# Editing a minibinder against a cohesin domain

The target was the cohesin domain of cell surface glycoprotein 1 from Acetivibrio thermocellus.

Target sequence: VIMELDKTKVKVGDIITATIKIENMKNFAGYQLNIKYDPTMLEAIELETGSAIAKRTWPVTGGTVLQSDNYGKTTAVANDVGAGIINFAEAYSNLTKYRETGVAEETGIIGKIGFRVLKAGSTAIRFEDTTAMPGAIEGTYMFDWYGENIKGYSVVQPGEIVA

Starting binder sequence: GKIHFYLAVVEDEDGDLLSIVIVTDDDDVYIYYDGEPSDDFDLDEWKEAVAILEKDPELKNLKAGKYKVIRFLPLAAL

In silico complex, binder last:
């Protein structure tokens, strides 16, 4: 799973676009993401509206995976913007129908999040460490169309932001 | 509040795999499939299963009524 930023040398008031992607995620059927940032330095926003992401705001737009209408969609979101946490999950609902009638969506865009720069300094946006306690309230997970955790994928974190 | 969100993968009686959202609000349990509440889930049986899975989220194949829980993925609490 990959996070890419459109820019990392920025000014106060600038908006950074974070693009979240998967590559070669075998039989990919769903995910949970936990994204950590410093909320004193950055404000998470919806890119299409410029509005602040709140507790139950679906945080991403412009995804290319999990977009078929044929299998249903299961989503959950539990952001804590005061702590700088974007936490959400998305999967096809009928995994068996997806596996038996579809094509595995192993490479593409999960979505894009906006971050407005609030203050000068250095900061970072990170996926939550995959060594977080399994079954914890927070974490990053990938699972396949058999409902099994996908293991051994790389986590590619973006570069440091300097404002 | 004590509102918790979980994504779960379950296997039905026919062996089909489904993903669902489970929401807990203190002792109350709510289950959603494809963004809608679903009557296919017996909430009493699921309340017992969720209590077990909250303590051991990696527990595999726990039976919740006519369903078998394949994955139980907690989200951050609100």
């Amino acid at each position: 799973v990959i996070m890419e930023l459109d820019k990392t040398k920025v000014k106060v008031g600038d908006i950074i676009t974070a693009t979240i992607k998967i590559e070669n995620m075998k039989n990919f059927a769903g995910y949970q993401l936990n994204i950590k940032y410093d909320p004193t330095m950055l404000e998470a926003i919806e890119l299409e509206t410029g509005s602040a992401i709140a507790k139950r705001t679906w945080p991403v737009t412009g995804g290319t995976v999990l977009q078929s209408d044929n299998y249903g969609k299961t989503t959950a979101v539990a952001n804590d913007v005061g702590a700088g946490i974007i936490n959400f999950a998305e999967a096809y609902s009928n995994l068996t129908k997806y596996r038996e009638t579809g094509v595995a969506e192993e490479t593409g865009i999960i979505g894009k999040i906006g971050f407005r720069v609030l203050k000068a300094g250095s900061t970072a946006i990170r996926f939550e460490d995959t060594t977080a306690m399994p079954g914890a309230i927070e974490g990053t997970y990938m699972f396949d169309w058999y409902g099994e955790n996908i293991k051994g994928y790389s986590v590619v974190q973006p570069g440091e932001i300097v404002a | 509040g004590k509102i918790h969100f979980y994504l779960a993968v379950v296997e039905d009686e026919d062996g089909d795999l489904l993903s669902i959202v489970i929401v807990t609000d203190d002792d109350d349990v709510y289950i959603y499939y494809d963004g809608e509440p679903s009557d296919d889930f017996d909430l009493d049986e699921w309340k017992e299963a969720v209590a077990i899975l909250e303590k051991d989220p990696e527990l595999k194949n726990l039976k919740a009524g006519k369903y078998k829980v394949i994955r139980f993925l907690p989200l951050a609490a609100l």

Every binding outcome here was computed from the interface of a predicted structure, and nothing was measured.

## The second strand

The first trial changed binder Leu17 to Asn, and predicted affinity held about level. Both residues made backbone hydrogen bonds with target Leu95 and Thr96. Asn gave up packing against target Tyr146 but hydrogen-bonded to target Arg99, perhaps an even trade. The starting sequence remained the working design.

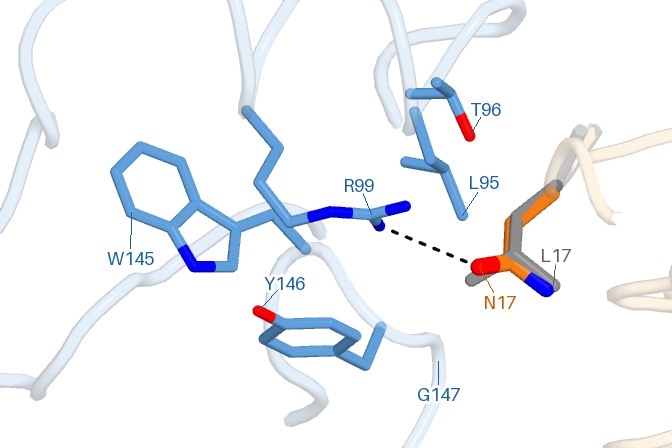
Leu17 to Asn, with the old side chain gray, the new one orange and target residues, including Leu95, Arg99 and Tyr146, blue. In every panel, a dashed line is a polar contact in that particular model; the text goes by what most predictions agree on, which may be fewer bonds.

Changing binder Leu17 to Ile made predicted affinity fall sharply. Ile kept the same partners, so its own contacts did not explain the loss. Binder Val9, however, lost target Leu95 and Gly147, suggesting that branching close to the backbone disturbed nearby packing. Leu17 stayed.

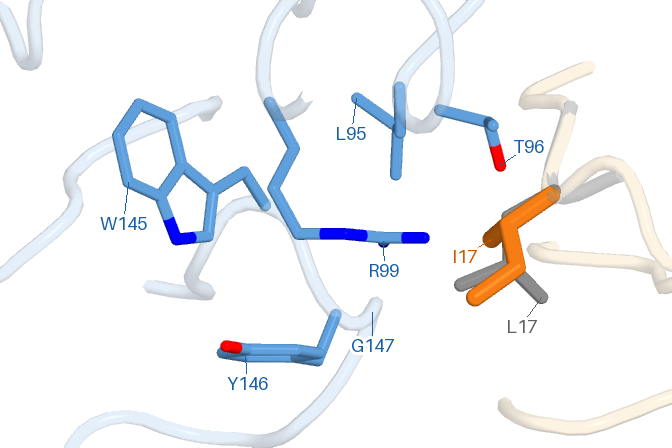
Leu17 to Ile beside target Leu95, Thr96 and Tyr146.

## The first and fifth strands and the tail

Binder Pro74 to Met and Leu75 to Ser, where the fifth strand meets the C-terminal tail, were together predicted to impair binding slightly. Ser lost the leucine's packing against target Gln32, Ala76 and Asn87 through Ala89. New backbone hydrogen bonds, from Met to target Tyr141 and from Ser to target Gln32 and Glu138, may have partly compensated. Neither edit was kept.

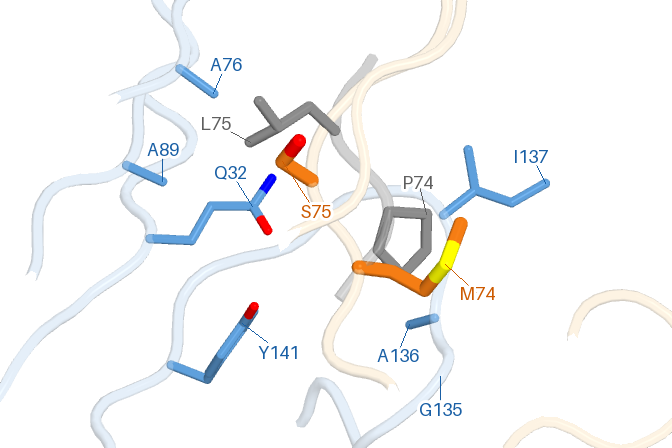
Pro74 to Met and Leu75 to Ser among target Gln32, Ala76, Ile137 and Tyr141.

With binder Phe5 to Pro, in the first strand, predicted affinity decreased greatly, and the edit was dropped. Phe had rested against target Arg56, whereas the variant could not be placed reliably on the target. Proline lacks both the aromatic ring and a backbone amide hydrogen, so it may have disrupted the strand as well as the contact.

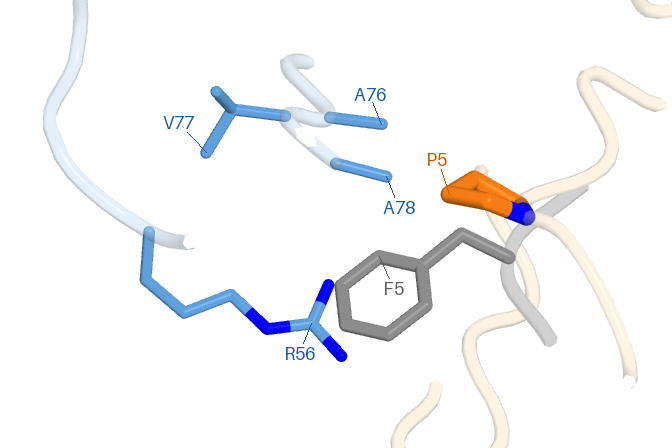
Phe5 to Pro near target Arg56, Ala76 and Ala78.

The next trial paired binder Val9 to His, in the first strand, with Leu75 to Ser, and predicted affinity fell steeply. No dependable arrangement of the complex emerged. Val had nestled against target Leu95, Phe143 and Gly147, a largely nonpolar patch that might suit a bigger, polar ring poorly. Neither edit was tested alone, and both were discarded.

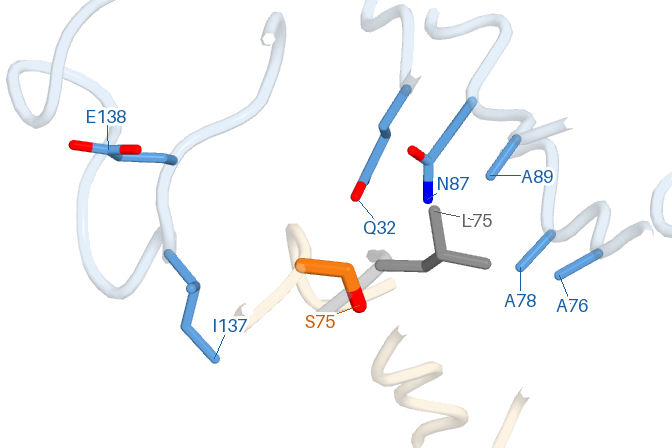
Leu75 to Ser near target Gln32, Ala76, Asn87 and Ala89.

Binder Ile70 to Asn, in the fifth strand, was predicted to impair binding severely and was not retained. Ile had only grazed target Tyr146 and Gly147, and Asn found no lasting partner. Elsewhere, binder Leu7 lost target Phe143, and binder Leu17 lost a backbone hydrogen bond with target Thr96. The isoleucine may have supported the fold that positioned those strands.

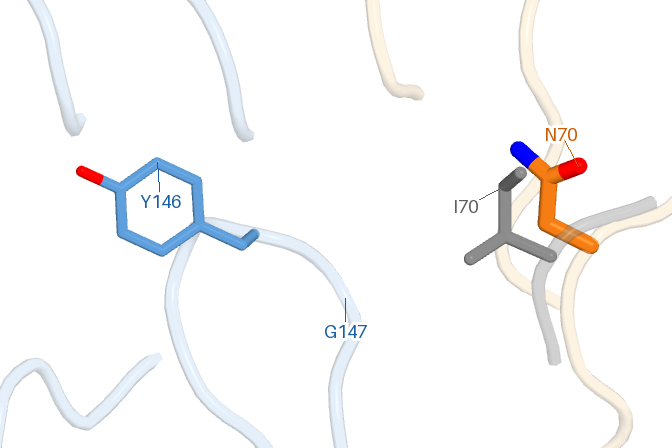
Ile70 to Asn beside target Tyr146 and Gly147.

## An outer loop and the second strand

Predicted affinity rose when binder Leu59, in a loop, was changed to Lys. Neither residue contacted the target consistently. Binder Pro57 gained packing against target Pro134 while binder Arg71 lost a hydrogen bond to target Asn149, which left the gain without a clear explanation. Lys59 entered the working design.

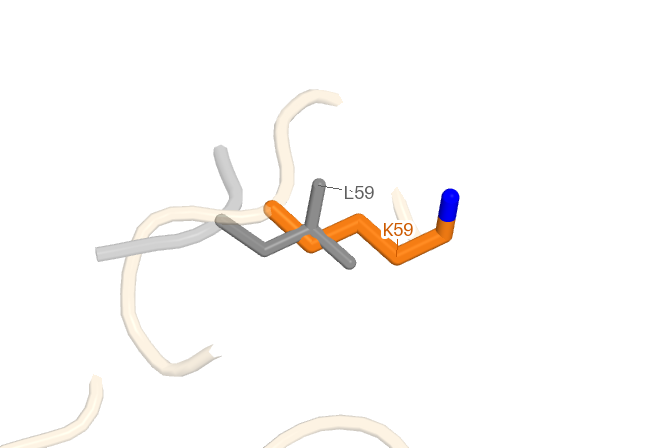
Leu59 to Lys, with no target residue near enough to be drawn.

Binder Ser19 to Arg, in the second strand, caused a large decrease in predicted affinity. Ser had made side-chain and backbone hydrogen bonds involving target Thr74, Tyr92 and Ser93. With Arg, the binder's placement became uncertain, plausibly because the long side chain could not fit this close network. Ser19 was retained.

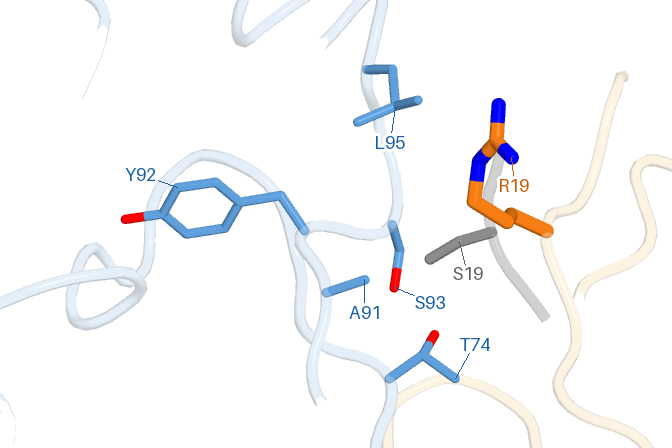
Ser19 to Arg beside target Thr74, Tyr92 and Ser93.

## The C-terminal tail

In the binder's tail, Ala76 to Gln and Ala77 to Pro were jointly predicted to improve binding. Gln kept the backbone hydrogen bond to target Asn87, exchanged packing against target Glu138 for target Ala78, Ile85 and Asn87, and hydrogen-bonded to the backbone of target Ala78. Pro, like the alanine before it, had no regular partner, though it may have stiffened the tail. Both edits joined the working design, their separate contributions unknown.

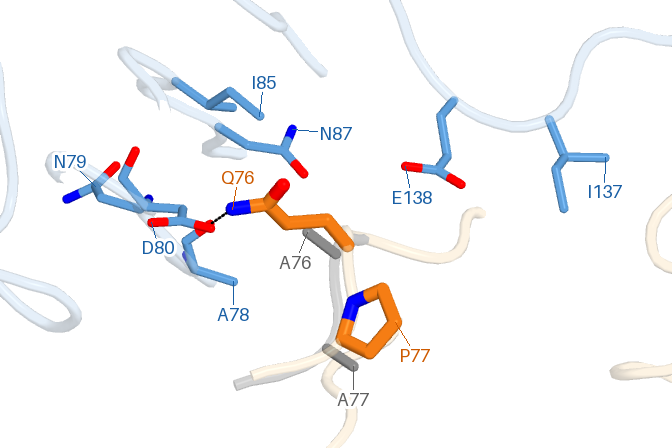
Ala76 to Gln and Ala77 to Pro near target Ala78, Ile85, Asn87 and Glu138.

Binder Gln76 to Leu left predicted affinity essentially unchanged. Leu lost the contacts with target Ala78 but lay against target Ile85, Asn87 and Glu138, so the glutamine's side-chain hydrogen bond appeared replaceable. The working design kept Gln76.

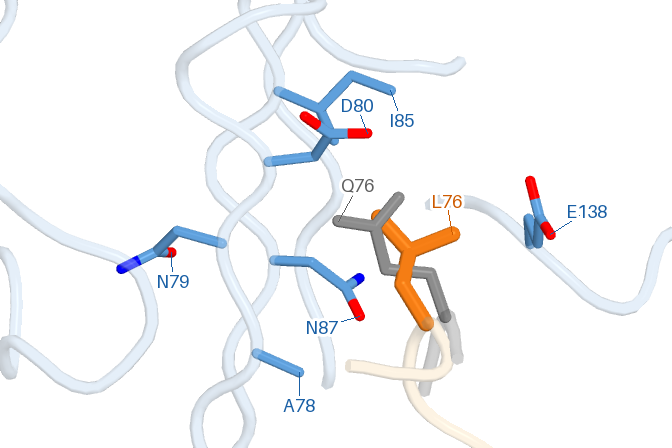
Gln76 to Leu near target Ala78, Ile85, Asn87 and Glu138.

## The second strand and a neighboring loop

Changing binder Leu18 to Asp, in the second strand, made little difference to predicted affinity. Leu had leaned on target Asn94, while Asp only brushed target Ser93 through Leu95. That packing seemed to contribute little, and the edit was not adopted.

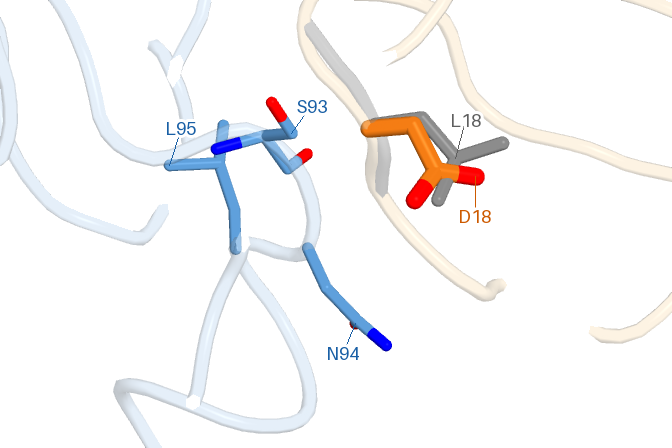
Leu18 to Asp beside target Ser93, Asn94 and Leu95.

Binder Val21 to Thr, in the second strand, and Tyr33 to Gln, in a loop, together left predicted affinity about the same. Thr replaced packing against target Ala76 with a hydrogen bond to the backbone of target Thr75, while Gln lost the tyrosine's contact with target Ser93. The effects may have been small or offsetting. Neither edit was carried forward.

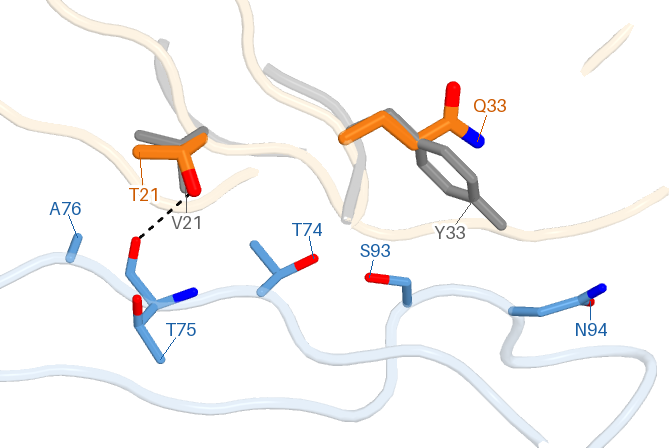
Val21 to Thr and Tyr33 to Gln near target Thr75, Ala76 and Ser93.

## The base of the tail

Predicted affinity fell a long way with binder Leu75 to Ile and Gln76 to Ala. Ile still reached target Gln32, Ala76 and Ala78 but no longer target Val77, Asn87 or Phe88. Ala lost the glutamine's hydrogen bonds and touched only target Glu138. Either loss could have mattered, and the pair was set aside.

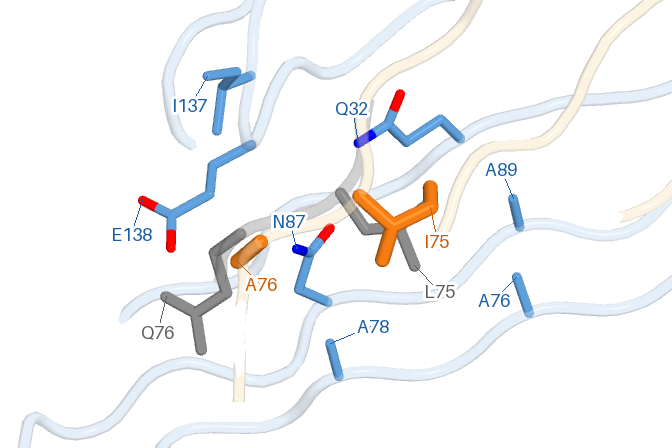
Leu75 to Ile and Gln76 to Ala among target Gln32, Ala76, Ala78, Asn87 and Glu138.

Binder Leu75 to Glu was predicted to impair binding greatly. Glu formed a salt bridge with target Arg56 but kept only target Ala78 among the leucine's packing partners. The charge pair apparently could not replace that broad, close fit, and Leu75 stayed.

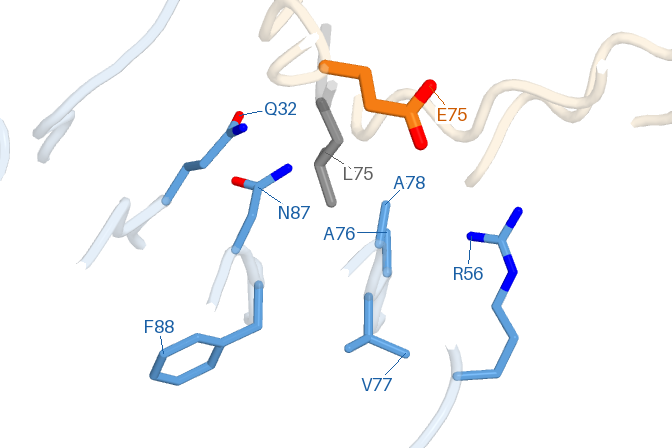
Leu75 to Glu near target Arg56, Ala78, Asn87 and Phe88.

## Along the second strand

When binder Asp16 was changed to Ile, predicted affinity decreased sharply. Asp had sat against target Thr96, and the variant yielded no trustworthy bound structure. That modest contact did not account for so large a loss, though Asp may have helped shape the local backbone. It was retained.

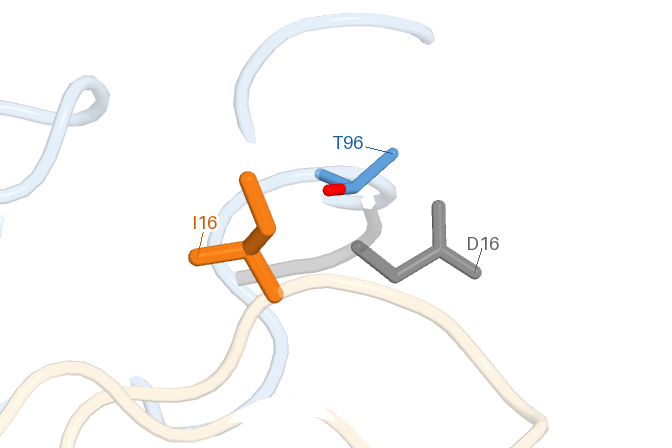
Asp16 to Ile beside target Thr96.

Predicted affinity hardly moved with binder Leu18 to Met. Met gave up the packing against target Asn94 and only skimmed target Ser93 and Leu95. As with Asp, this suggested a tolerant position, and the working design was unchanged.

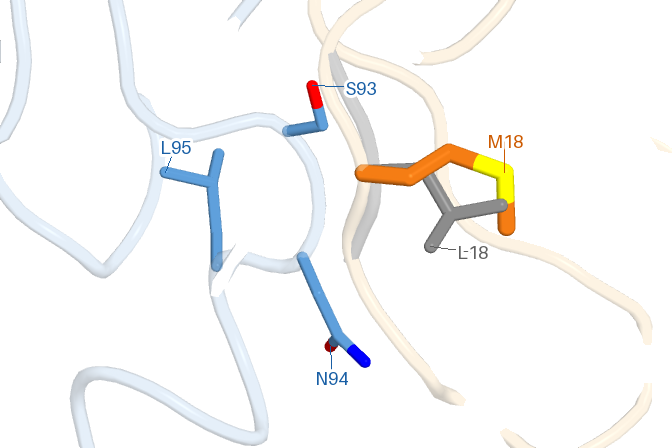
Leu18 to Met beside target Ser93, Asn94 and Leu95.

Combining binder Leu18 to Asp with Val21 to Gln kept predicted affinity roughly steady. Asp again made only glancing contact, and Gln traded packing against target Ala76 for a hydrogen bond to the backbone of target Thr75. Since Asp alone had been neutral, Gln probably was too. Neither was kept.

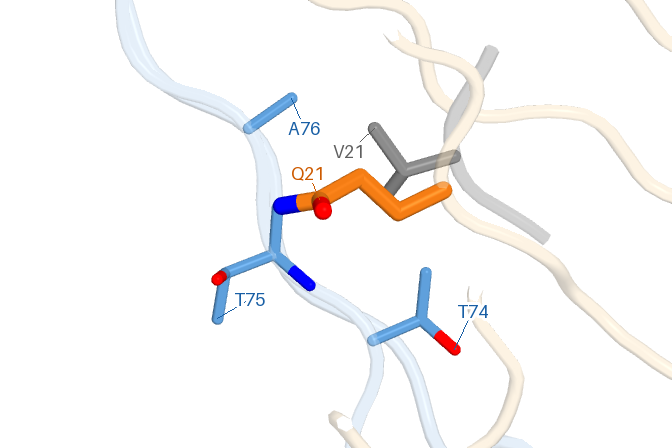
Val21 to Gln beside target Thr74, Thr75 and Ala76.

Binder Val21 to Glu increased predicted affinity. Glu preserved the packing against target Ala76 and added a salt bridge with target Arg56. The similarly sized but uncharged Gln had done neither, which pointed to the negative charge as a likely cause. Glu21 became part of the working design.

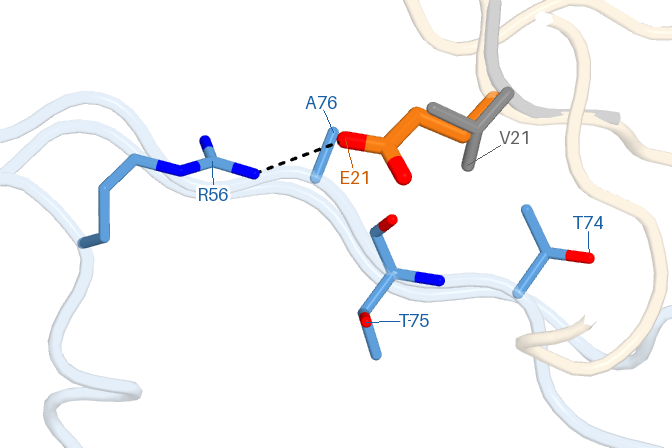
Val21 to Glu near target Arg56, Thr74 and Ala76.

## The outer loop

Binder Glu58 to His had no appreciable effect on predicted affinity. Glu had touched target Gly135, whereas His touched target Glu138, seemingly swapping one peripheral loop contact for another. The edit was not taken up.

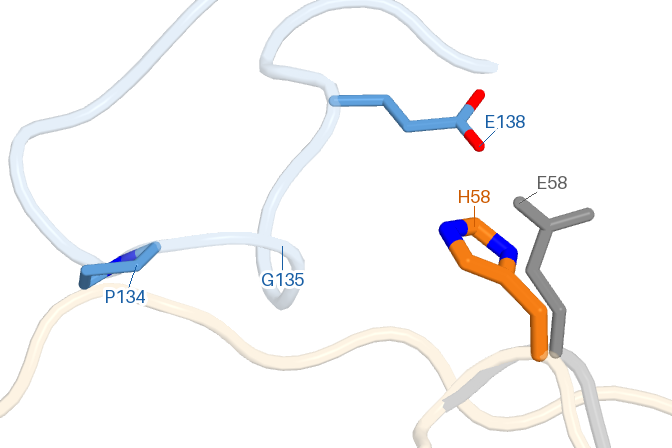
Glu58 to His near target Pro134, Gly135 and Glu138.

## The whole interface

The best design carried Val21 to Glu, Leu59 to Lys, Ala76 to Gln and Ala77 to Pro. Its predicted affinity was far higher than that of the starting design, and its interface was modelled with confidence.

Final binder sequence: GKIHFYLAVVEDEDGDLLSIEIVTDDDDVYIYYDGEPSDDFDLDEWKEAVAILEKDPEKKNLKAGKYKVIRFLPLQPL

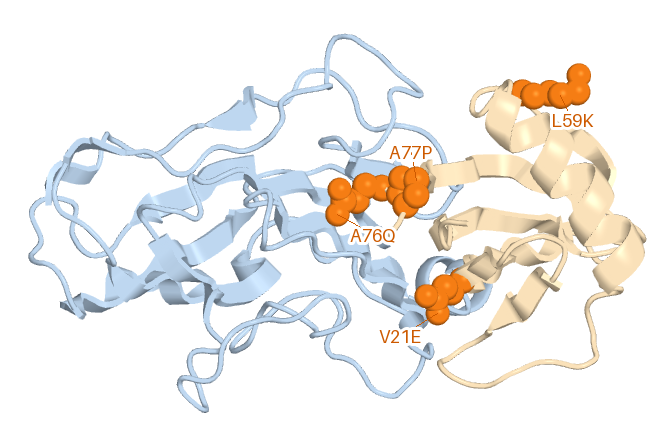
The final complex, with the target pale blue, the binder pale orange and the side chains that differ from the start as orange spheres.

The predictions favored a binder that laid nonpolar side chains across the target's strands. Binder Leu7, Val9 and Leu73 gathered around target Phe143, binder Phe5 rested on target Arg56 and Ala78, and binder Leu75 spanned the surface between target Gln32, Ala76 and Asn87. Binder Leu17 and the small Ser19 added hydrogen bonds to target Thr74 and the stretch from target Tyr92 to Thr96.

Around that core, the predictions favored Glu at binder position 21, where it reached target Arg56 without giving up its packing. They also favored Gln or Leu at binder position 76, in company with Pro77, and Lys at 59 for reasons the contacts left unclear. Binder position 18 accepted Asp or Met, 58 accepted His, and 17 accepted Asn.

The binder edits to avoid, on these predictions, were proline at 5, the bulky Arg at 19, Ile at 16 or 17, and Asn at 70, even though positions 16 and 70 had little direct contact with the target. Every variant that replaced binder Leu75 had lower predicted affinity, including the one that gained a salt bridge in exchange.